# Mutating a nanobody against an AsnC family transcriptional regulator

The starting design is a nanobody modelled against an AsnC family transcriptional regulator from Actinomycetota. Every structure and binding outcome here is a prediction from computed complexes, not a measurement.

Target sequence, possibly one domain of the protein: MIKAYILVQTEVGAAGQVTETVRSLPGVRSAEIVAGPYDAIVVAEAPTVQSLGREVIAAVQEVPRITRTTTCTVVEF

Starting nanobody: QVQLVESGGGLVQAGGSLRLSCAASGFEGFFLLVGWYRQAPGKQRELVAAIILRYRPSYGDSVKGRFTISRGNAKNTVYLQMNSLSVEDTAVYYCARGTRIRTWKPEEEQFAYWGQGTQVTVSS

Folding the sequences together gives this model.
Amino acid sequence: MIKAYILVQTEVGAAGQVTETVRSLPGVRSAEIVAGPYDAIVVAEAPTVQSLGREVIAAVQEVPRITRTTTCTVVEF
Amino acid sequence: QVQLVESGGGLVQAGGSLRLSCAASGFEGFFLLVGWYRQAPGKQRELVAAIILRYRPSYGDSVKGRFTISRGNAKNTVYLQMNSLSVEDTAVYYCARGTRIRTWKPEEEQFAYWGQGTQVTVSS
Repeated sequence: MIKAYILVQTEVGAAGQVTETVRSLPGVRSAEIVAGPYDAIVVAEAPTVQSLGREVIAAVQEVPRITRTTTCTVVEF
Repeated sequence: QVQLVESGGGLVQAGGSLRLSCAASGFEGFFLLVGWYRQAPGKQRELVAAIILRYRPSYGDSVKGRFTISRGNAKNTVYLQMNSLSVEDTAVYYCARGTRIRTWKPEEEQFAYWGQGTQVTVSS
């Protein structure tokens, strides 16, 4: 499984609705509201890098009231 | 208490068109799964069309190219445009929606909410 952290910015006041919606998607392990330069952090996983991007990351980006996403894919050396 | 209400059904001549609408109330979030099913007398309920998220439509084989599902801009409305209708399209059409998905396919068990249905009758 490939794992990633998706750093999410939302419209003002939308972090609750956004995280609830994101938690209901396949490939999302967790979504939490955070304080800081982002409004939520999403833990995502998929069998391949291609399915992570085409299915999971793309799906998160379709969720209403998200203004920006930044994806950090976990690497191992 | 989510309620789905269909409208736009009725009698239409073969070859004609109808547009069904489905409005939702009692839910302020985003329906991850929206769709239309139909059931003709004596037959099992079958998928007509669905959208996963915003941009992932699926269609039943018998309606591909003739029917188009879309999301409206306001008030959690979903549409089904039905063109080139034939007698075989006569059925009760149900709006259905879900707030959770487990796969990237529109499986019937993922639709938690159902409307009462609207009759579509196609005359020859």

Residues are numbered sequentially along each chain, not by an antibody scheme. All three binding loops (CDRs) meet the target. In CDR1, the backbone of Glu28 hydrogen-bonds to target Gln17, Phe30 rests on target Pro64, and Leu32 lies against target Thr21, Ser24 and Leu25. CDR2 gathers around Glu62, on a target helix: binder Arg54 hydrogen-bonds to it, Tyr55 leans on it, Arg56 forms a salt bridge with it, and Leu53 touches both it and target Ala59.

In CDR3, Arg100 lies against target Ser24. Binder Ile101 makes a backbone-to-backbone hydrogen bond with that serine and contacts target loop residues Leu25 and Pro26. Binder Trp104 covers target Pro26, Glu55 and Ala59 and hydrogen-bonds to the glutamate.

1. T103S versus the starting design: the predicted advantage goes to the start. Binder Thr103, in CDR3, only grazes target Pro26, yet the serine variant has no reliable binding pose. So small a contact does not explain the loss, although the branched threonine may help shape the loop. Thr103 stays.

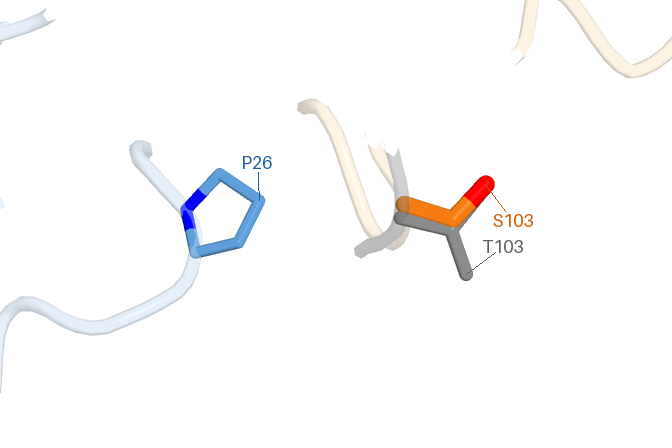
T103S beside target Pro26, with the old side chain in gray, the new one in orange and the target in blue. Dashes in these pictures mark polar contacts in a single prediction; the text counts only contacts that most of the models share.

2. For L32W with R100Y, the model predicts greatly impaired binding. The variant cannot be placed on the target with confidence. Tryptophan may be too bulky for the leucine's place against target Thr21, Ser24 and Leu25, while tyrosine replaces a flexible, charged side chain beside Ser24. Either mutation could be responsible, and neither is kept.

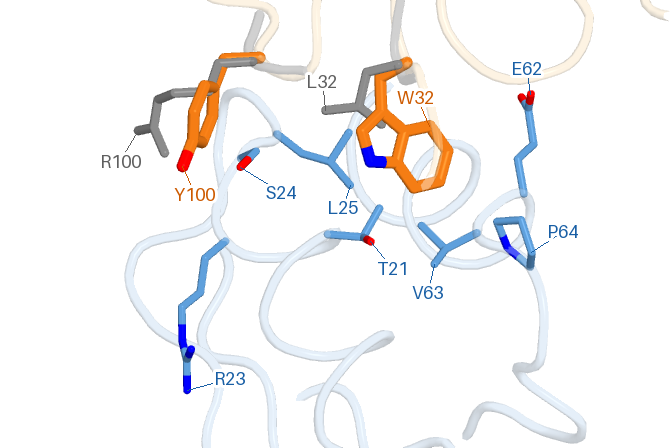
L32W and R100Y laid onto the earlier design's pose, near target Thr21, Ser24, Leu25 and Val63.

3. The variant carrying F30W, R56V and W104R is predicted to bind far less tightly than the start. The mutations enlarge the ring on target Pro64, remove the charge paired with target Glu62, and put a charged group in place of the aromatic surface over target Pro26 and Ala59. No dependable pose emerges. With all three loops altered, the cause cannot be isolated, and the set is dropped.

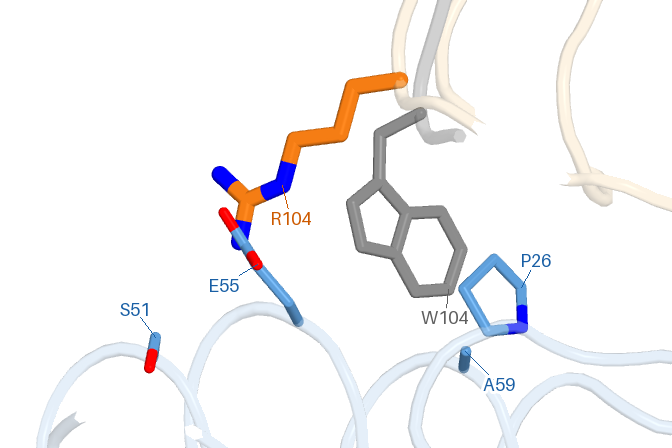
W104R laid onto the earlier design's pose, with target Pro26, Ser51, Glu55 and Ala59.

4. The binding prediction for L32Y with Y55S is a large loss against the start. An aromatic ring again replaces binder Leu32, and again the pose is uncertain, which is consistent with limited room near target Thr21 and Leu25. However, Y55S also removes the ring that leans on target Glu62, so crowding is only one possible cause. The start remains the best design so far.

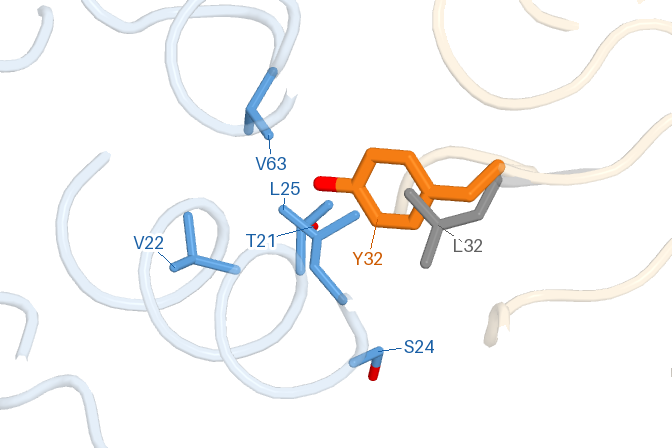
L32Y laid onto the earlier design's pose, among target Thr21, Val22, Ser24, Leu25 and Val63.

5. L32W, L53R and I101L versus the start: a large predicted advantage to the start. The variant lacks a trustworthy pose, so only the old contacts offer clues. Besides adding bulk at binder position 32, it brings a long, charged side chain to where Leu53 meets target Ala59 and Glu62, and reshapes the side chain beside target Leu25 and Pro26. The three effects cannot be separated here, and the variant is set aside.

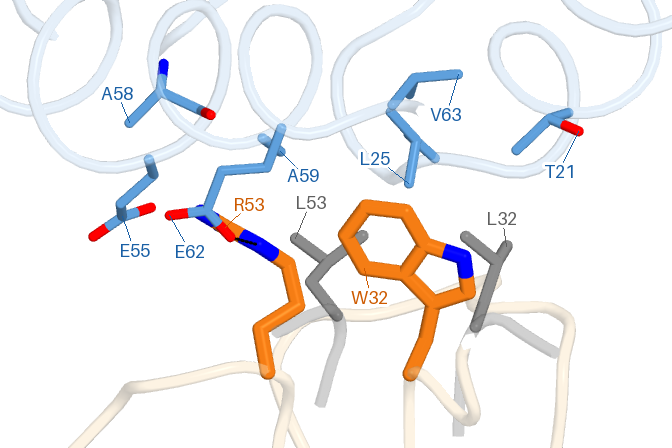
L32W and L53R, with target residues including Thr21, Leu25, Ala59 and Glu62.

6. For I101L alone, the model predicts greatly improved binding. Binder Leu101 keeps the backbone hydrogen bond with target Ser24 and the contact with Pro26, but no longer lies against Leu25. Elsewhere, binder Phe30 gains a contact with target Thr21, and binder Arg54 loses its bond to the backbone of target Glu62. Leucine branches farther from the backbone than isoleucine and may let the loops settle better, though the contacts do not fully explain so large a gain. The loss in variant 5 therefore probably arises from its other mutations. I101L is carried forward.

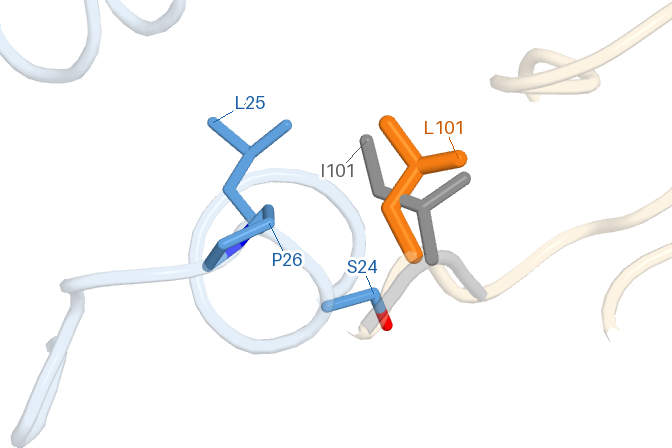
I101L beside target Ser24, Leu25 and Pro26.

7. The variant carrying L32Q, R56S and R100S is predicted to bind far less tightly than the best design so far. It makes the side chain facing target Leu25 polar, removes the salt bridge to target Glu62, and shortens the side chain resting on target Ser24. Any of these could contribute to the lack of a reliable pose, and none is retained.

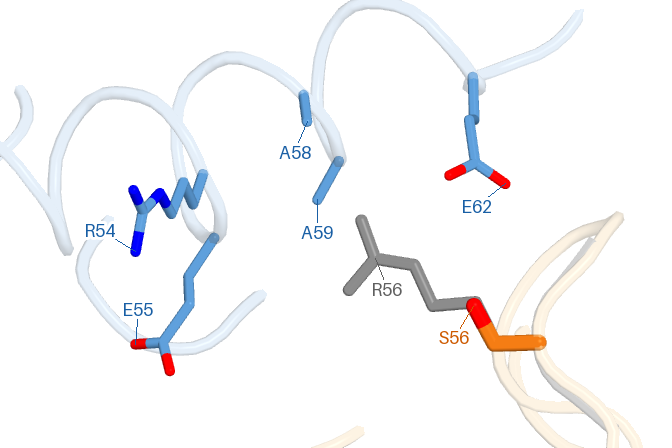
R56S laid onto the earlier design's pose, near target Glu55, Ala58, Ala59 and Glu62.

8. The binding prediction for L32P with R56S is a loss against the best design so far. Binder Pro32 only brushes target Ser24 and Leu25, where leucine sits against both and also reaches Thr21. Binder Ser56, short and uncharged, hardly reaches target Glu62. Poorer packing and the missing salt bridge are both plausible causes, and the pair is discarded.

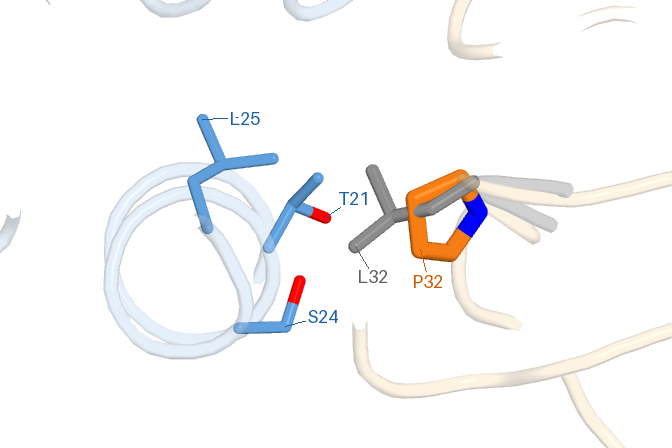
L32P beside target Thr21, Ser24 and Leu25.

9. R54K versus the best design so far: a predicted near tie. At this CDR2 position, lysine gives up the arginine's contact with target Pro64 but keeps the positive charge and the hydrogen bond to target Glu62. That bond comes from the binder's backbone, which may explain why the exchange matters little. The binder keeps Arg54.

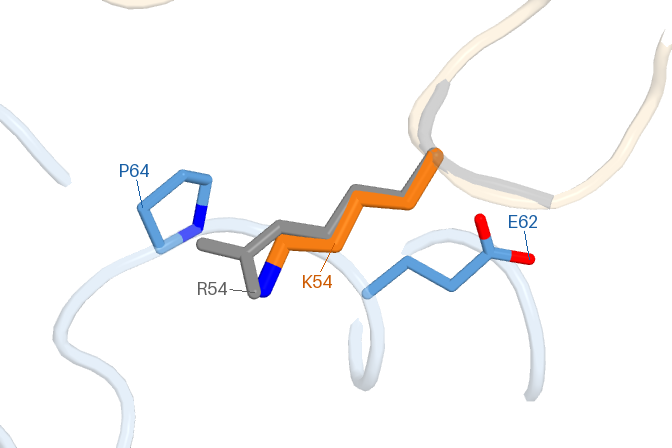
R54K beside target Glu62 and Pro64.

10. For G29H with R54Y, the model predicts impaired binding relative to the best design so far. In CDR1, Gly29 only skims target Gln17, whereas His29 hydrogen-bonds to target Glu20. Binder Tyr54 keeps the backbone bond to target Glu62, and binder Arg56 gains bonds to the backbone of target Arg54 and Glu55. However, position 54 loses its contact with target Pro64, and binder Phe30 loses target Thr21. The new hydrogen bonds, which must compete with water, may not repay the lost packing or glycine's flexibility. Neither mutation is kept.

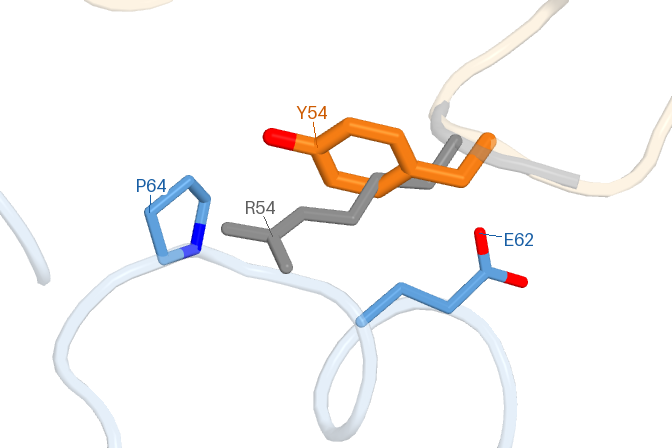
R54Y beside target Glu62 and Pro64.

11. The variant carrying L53G and L101I is predicted to bind far less tightly than the best design so far. Its position on the target is uncertain. L101I undoes the large gain of variant 6, while L53G removes the side chain lying on target Ala59 and Glu62 and may loosen CDR2. Since the reversal is costly by itself, the share due to glycine is unknown. Both are dropped.

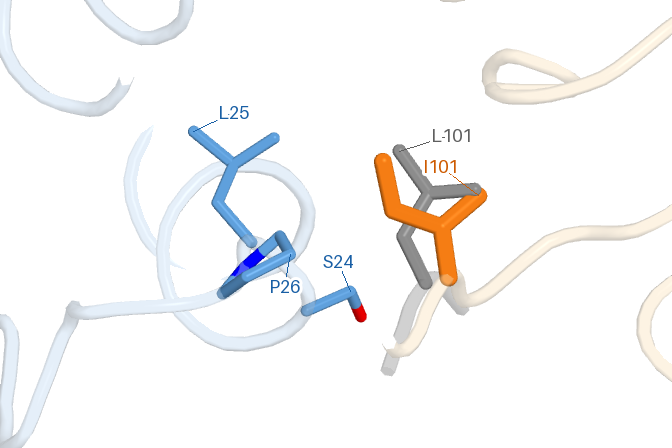
L101I beside target Ser24, Leu25 and Pro26.

12. The binding prediction for R56I is a large loss against the best design so far. Isoleucine has neither the reach nor the charge to replace the arginine's salt bridge with target Glu62, and no convincing pose is found. This single mutation isolates the importance of binder Arg56 and suggests that its removal also contributes to the losses in variants 3, 7 and 8. The arginine stays.

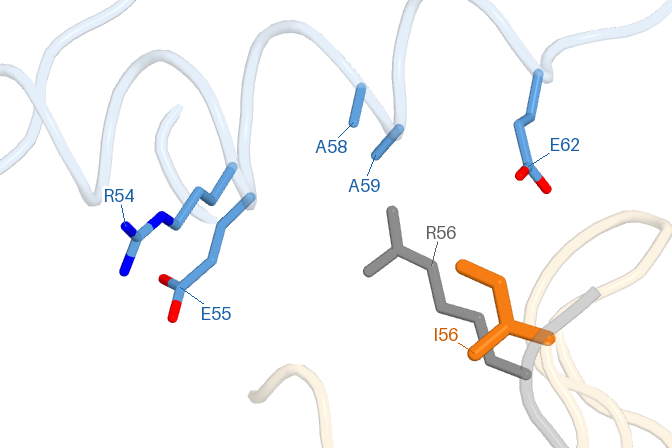
R56I with target Arg54, Glu55, Ala58, Ala59 and Glu62.

13. L53I and R102H versus the best design so far: the predicted advantage goes to the variant. Binder Ile53 contacts target Ala59 and Glu62 as leucine does, and His102 in CDR3, like arginine, only grazes target Pro26. Binder Arg54 now also rests against target Glu62. A subtly better fit of CDR2 is possible, but the contacts change too little to show which mutation helps. Both are carried forward with I101L.

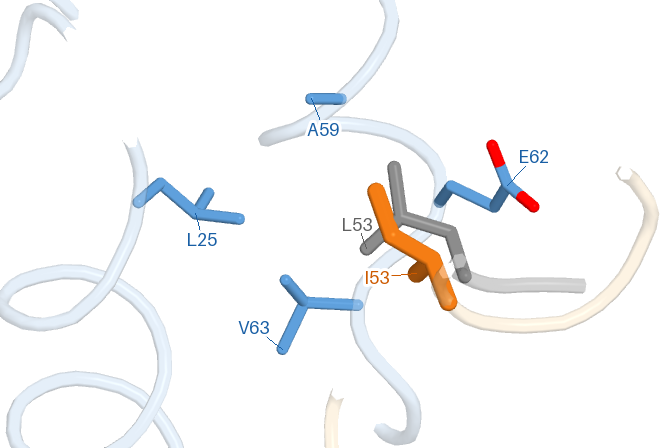
L53I among target Leu25, Ala59, Glu62 and Val63.

14. For Y55F, R100Y and H102F, the model predicts greatly impaired binding relative to the best design so far. Binder Phe55 still leans on target Glu62 and adds Ala59, but the backbone hydrogen bond that Tyr55 makes to Glu62 is gone. Because that bond does not use the tyrosine hydroxyl, its loss suggests a shift in the loop. Binder Tyr100 stays against target Ser24, and Phe102 remains at the fringe of target Pro26. These modest changes do not readily explain the size of the loss. None is kept.

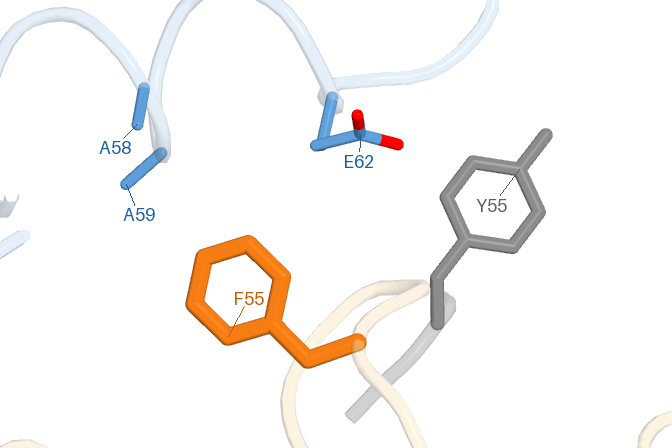
Y55F beside target Ala58, Ala59 and Glu62.

15. The variant carrying R54Q, T99I and W104F is predicted to bind more tightly than the best design so far. Binder Gln54 preserves the arginine's hydrogen bonds with target Glu62 and its packing against Glu62 and Pro64, so a charge seems unnecessary here. In CDR3, Ile99 keeps the threonine's backbone bond to target Ser24. Binder Phe104 still covers target Pro26, Glu55 and Ala59, but loses Val56 and the hydrogen bond to Glu55. The smaller ring may fit more easily, or isoleucine may steady the loop, but no new contact accounts for the gain. All three are carried forward.

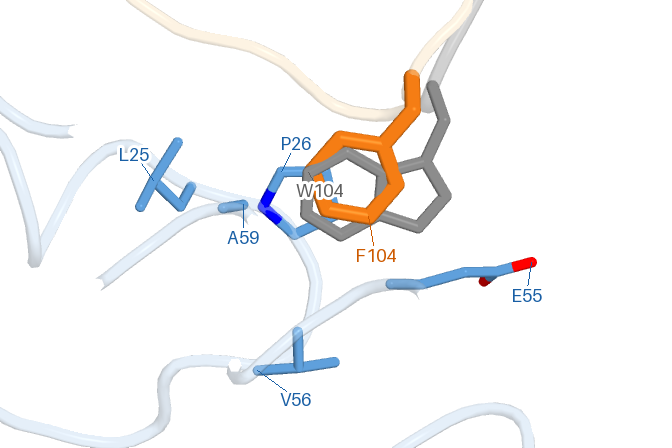
W104F with target Leu25, Pro26, Glu55, Val56 and Ala59.

16. The binding prediction for Q54K, I99T and F104W is a loss against the best design so far. Binder Lys54 keeps its own backbone bond to target Glu62 but lacks the bond to that residue's backbone, and Thr99 now hardly reaches target Ser24. Binder Trp104 adds contacts with target Leu25 and Val56 and regains the bond to Glu55. The lost hydrogen bonds may outweigh these additions, although the three effects are not separable. The variant is dropped.

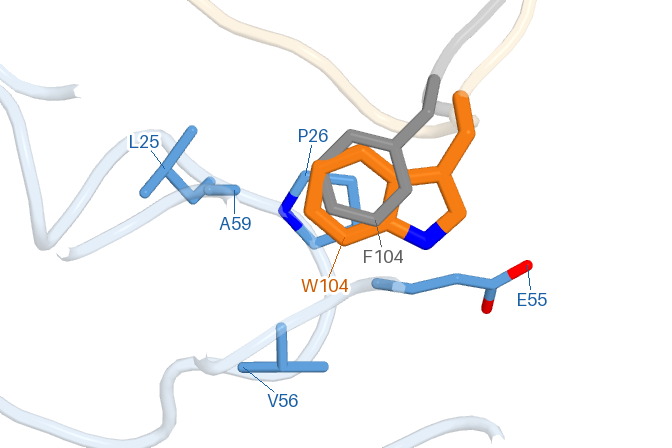
F104W with target Leu25, Pro26, Glu55, Val56 and Ala59.

The best design overall is variant 15, which carries L53I, R54Q, T99I, I101L, R102H and W104F. Its interface is modelled with confidence, and it is predicted to bind far better than the start.

Final nanobody: QVQLVESGGGLVQAGGSLRLSCAASGFEGFFLLVGWYRQAPGKQRELVAAIIIQYRPSYGDSVKGRFTISRGNAKNTVYLQMNSLSVEDTAVYYCARGIRLHTFKPEEEQFAYWGQGTQVTVSS

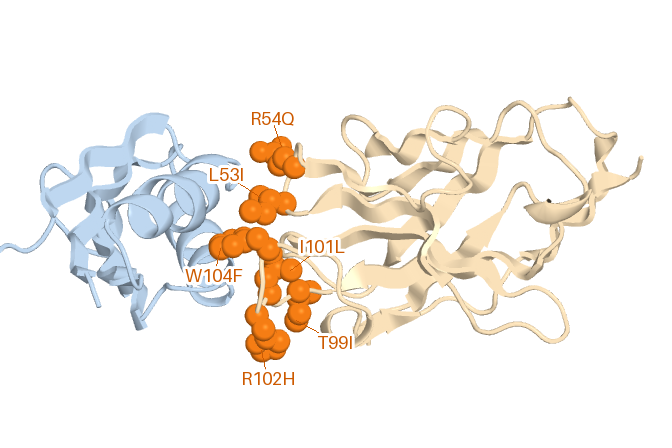
The whole final complex, with the target in pale blue, the binder in pale orange and the side chains that differ from the start as orange spheres.

Against this target, the predictions favor a binder that holds both the helix around Glu62 and the stretch from Ser24 to Pro26. The clearest preferences, each supported by a single mutation, are arginine at binder position 56 to pair with target Glu62, and leucine rather than isoleucine at 101, against target Pro26. Threonine is also preferred to serine at binder position 103, despite its marginal contact.

The other preferences rest mainly on combined mutations and are less certain. They favor medium-sized aliphatic side chains, binder Leu32 and Ile53, around target Leu25, and an aromatic ring at 104 over target Pro26 and Ala59. They also favor retaining binder Phe30, Tyr55 and Arg100, along with the backbone hydrogen bonds from positions 54 and 55 to target Glu62 and from 99 and 101 to target Ser24. Binder position 54 accepts a long polar side chain, whether arginine, lysine or glutamine.

The predictions disfavor replacing binder Arg56, as well as combinations that put an aromatic residue, glutamine or proline at 32, glycine or arginine at 53, or arginine at 104. Extra contacts alone do not ensure better predicted binding, and the favored changes mostly adjust side-chain shape while preserving the hold on these two patches.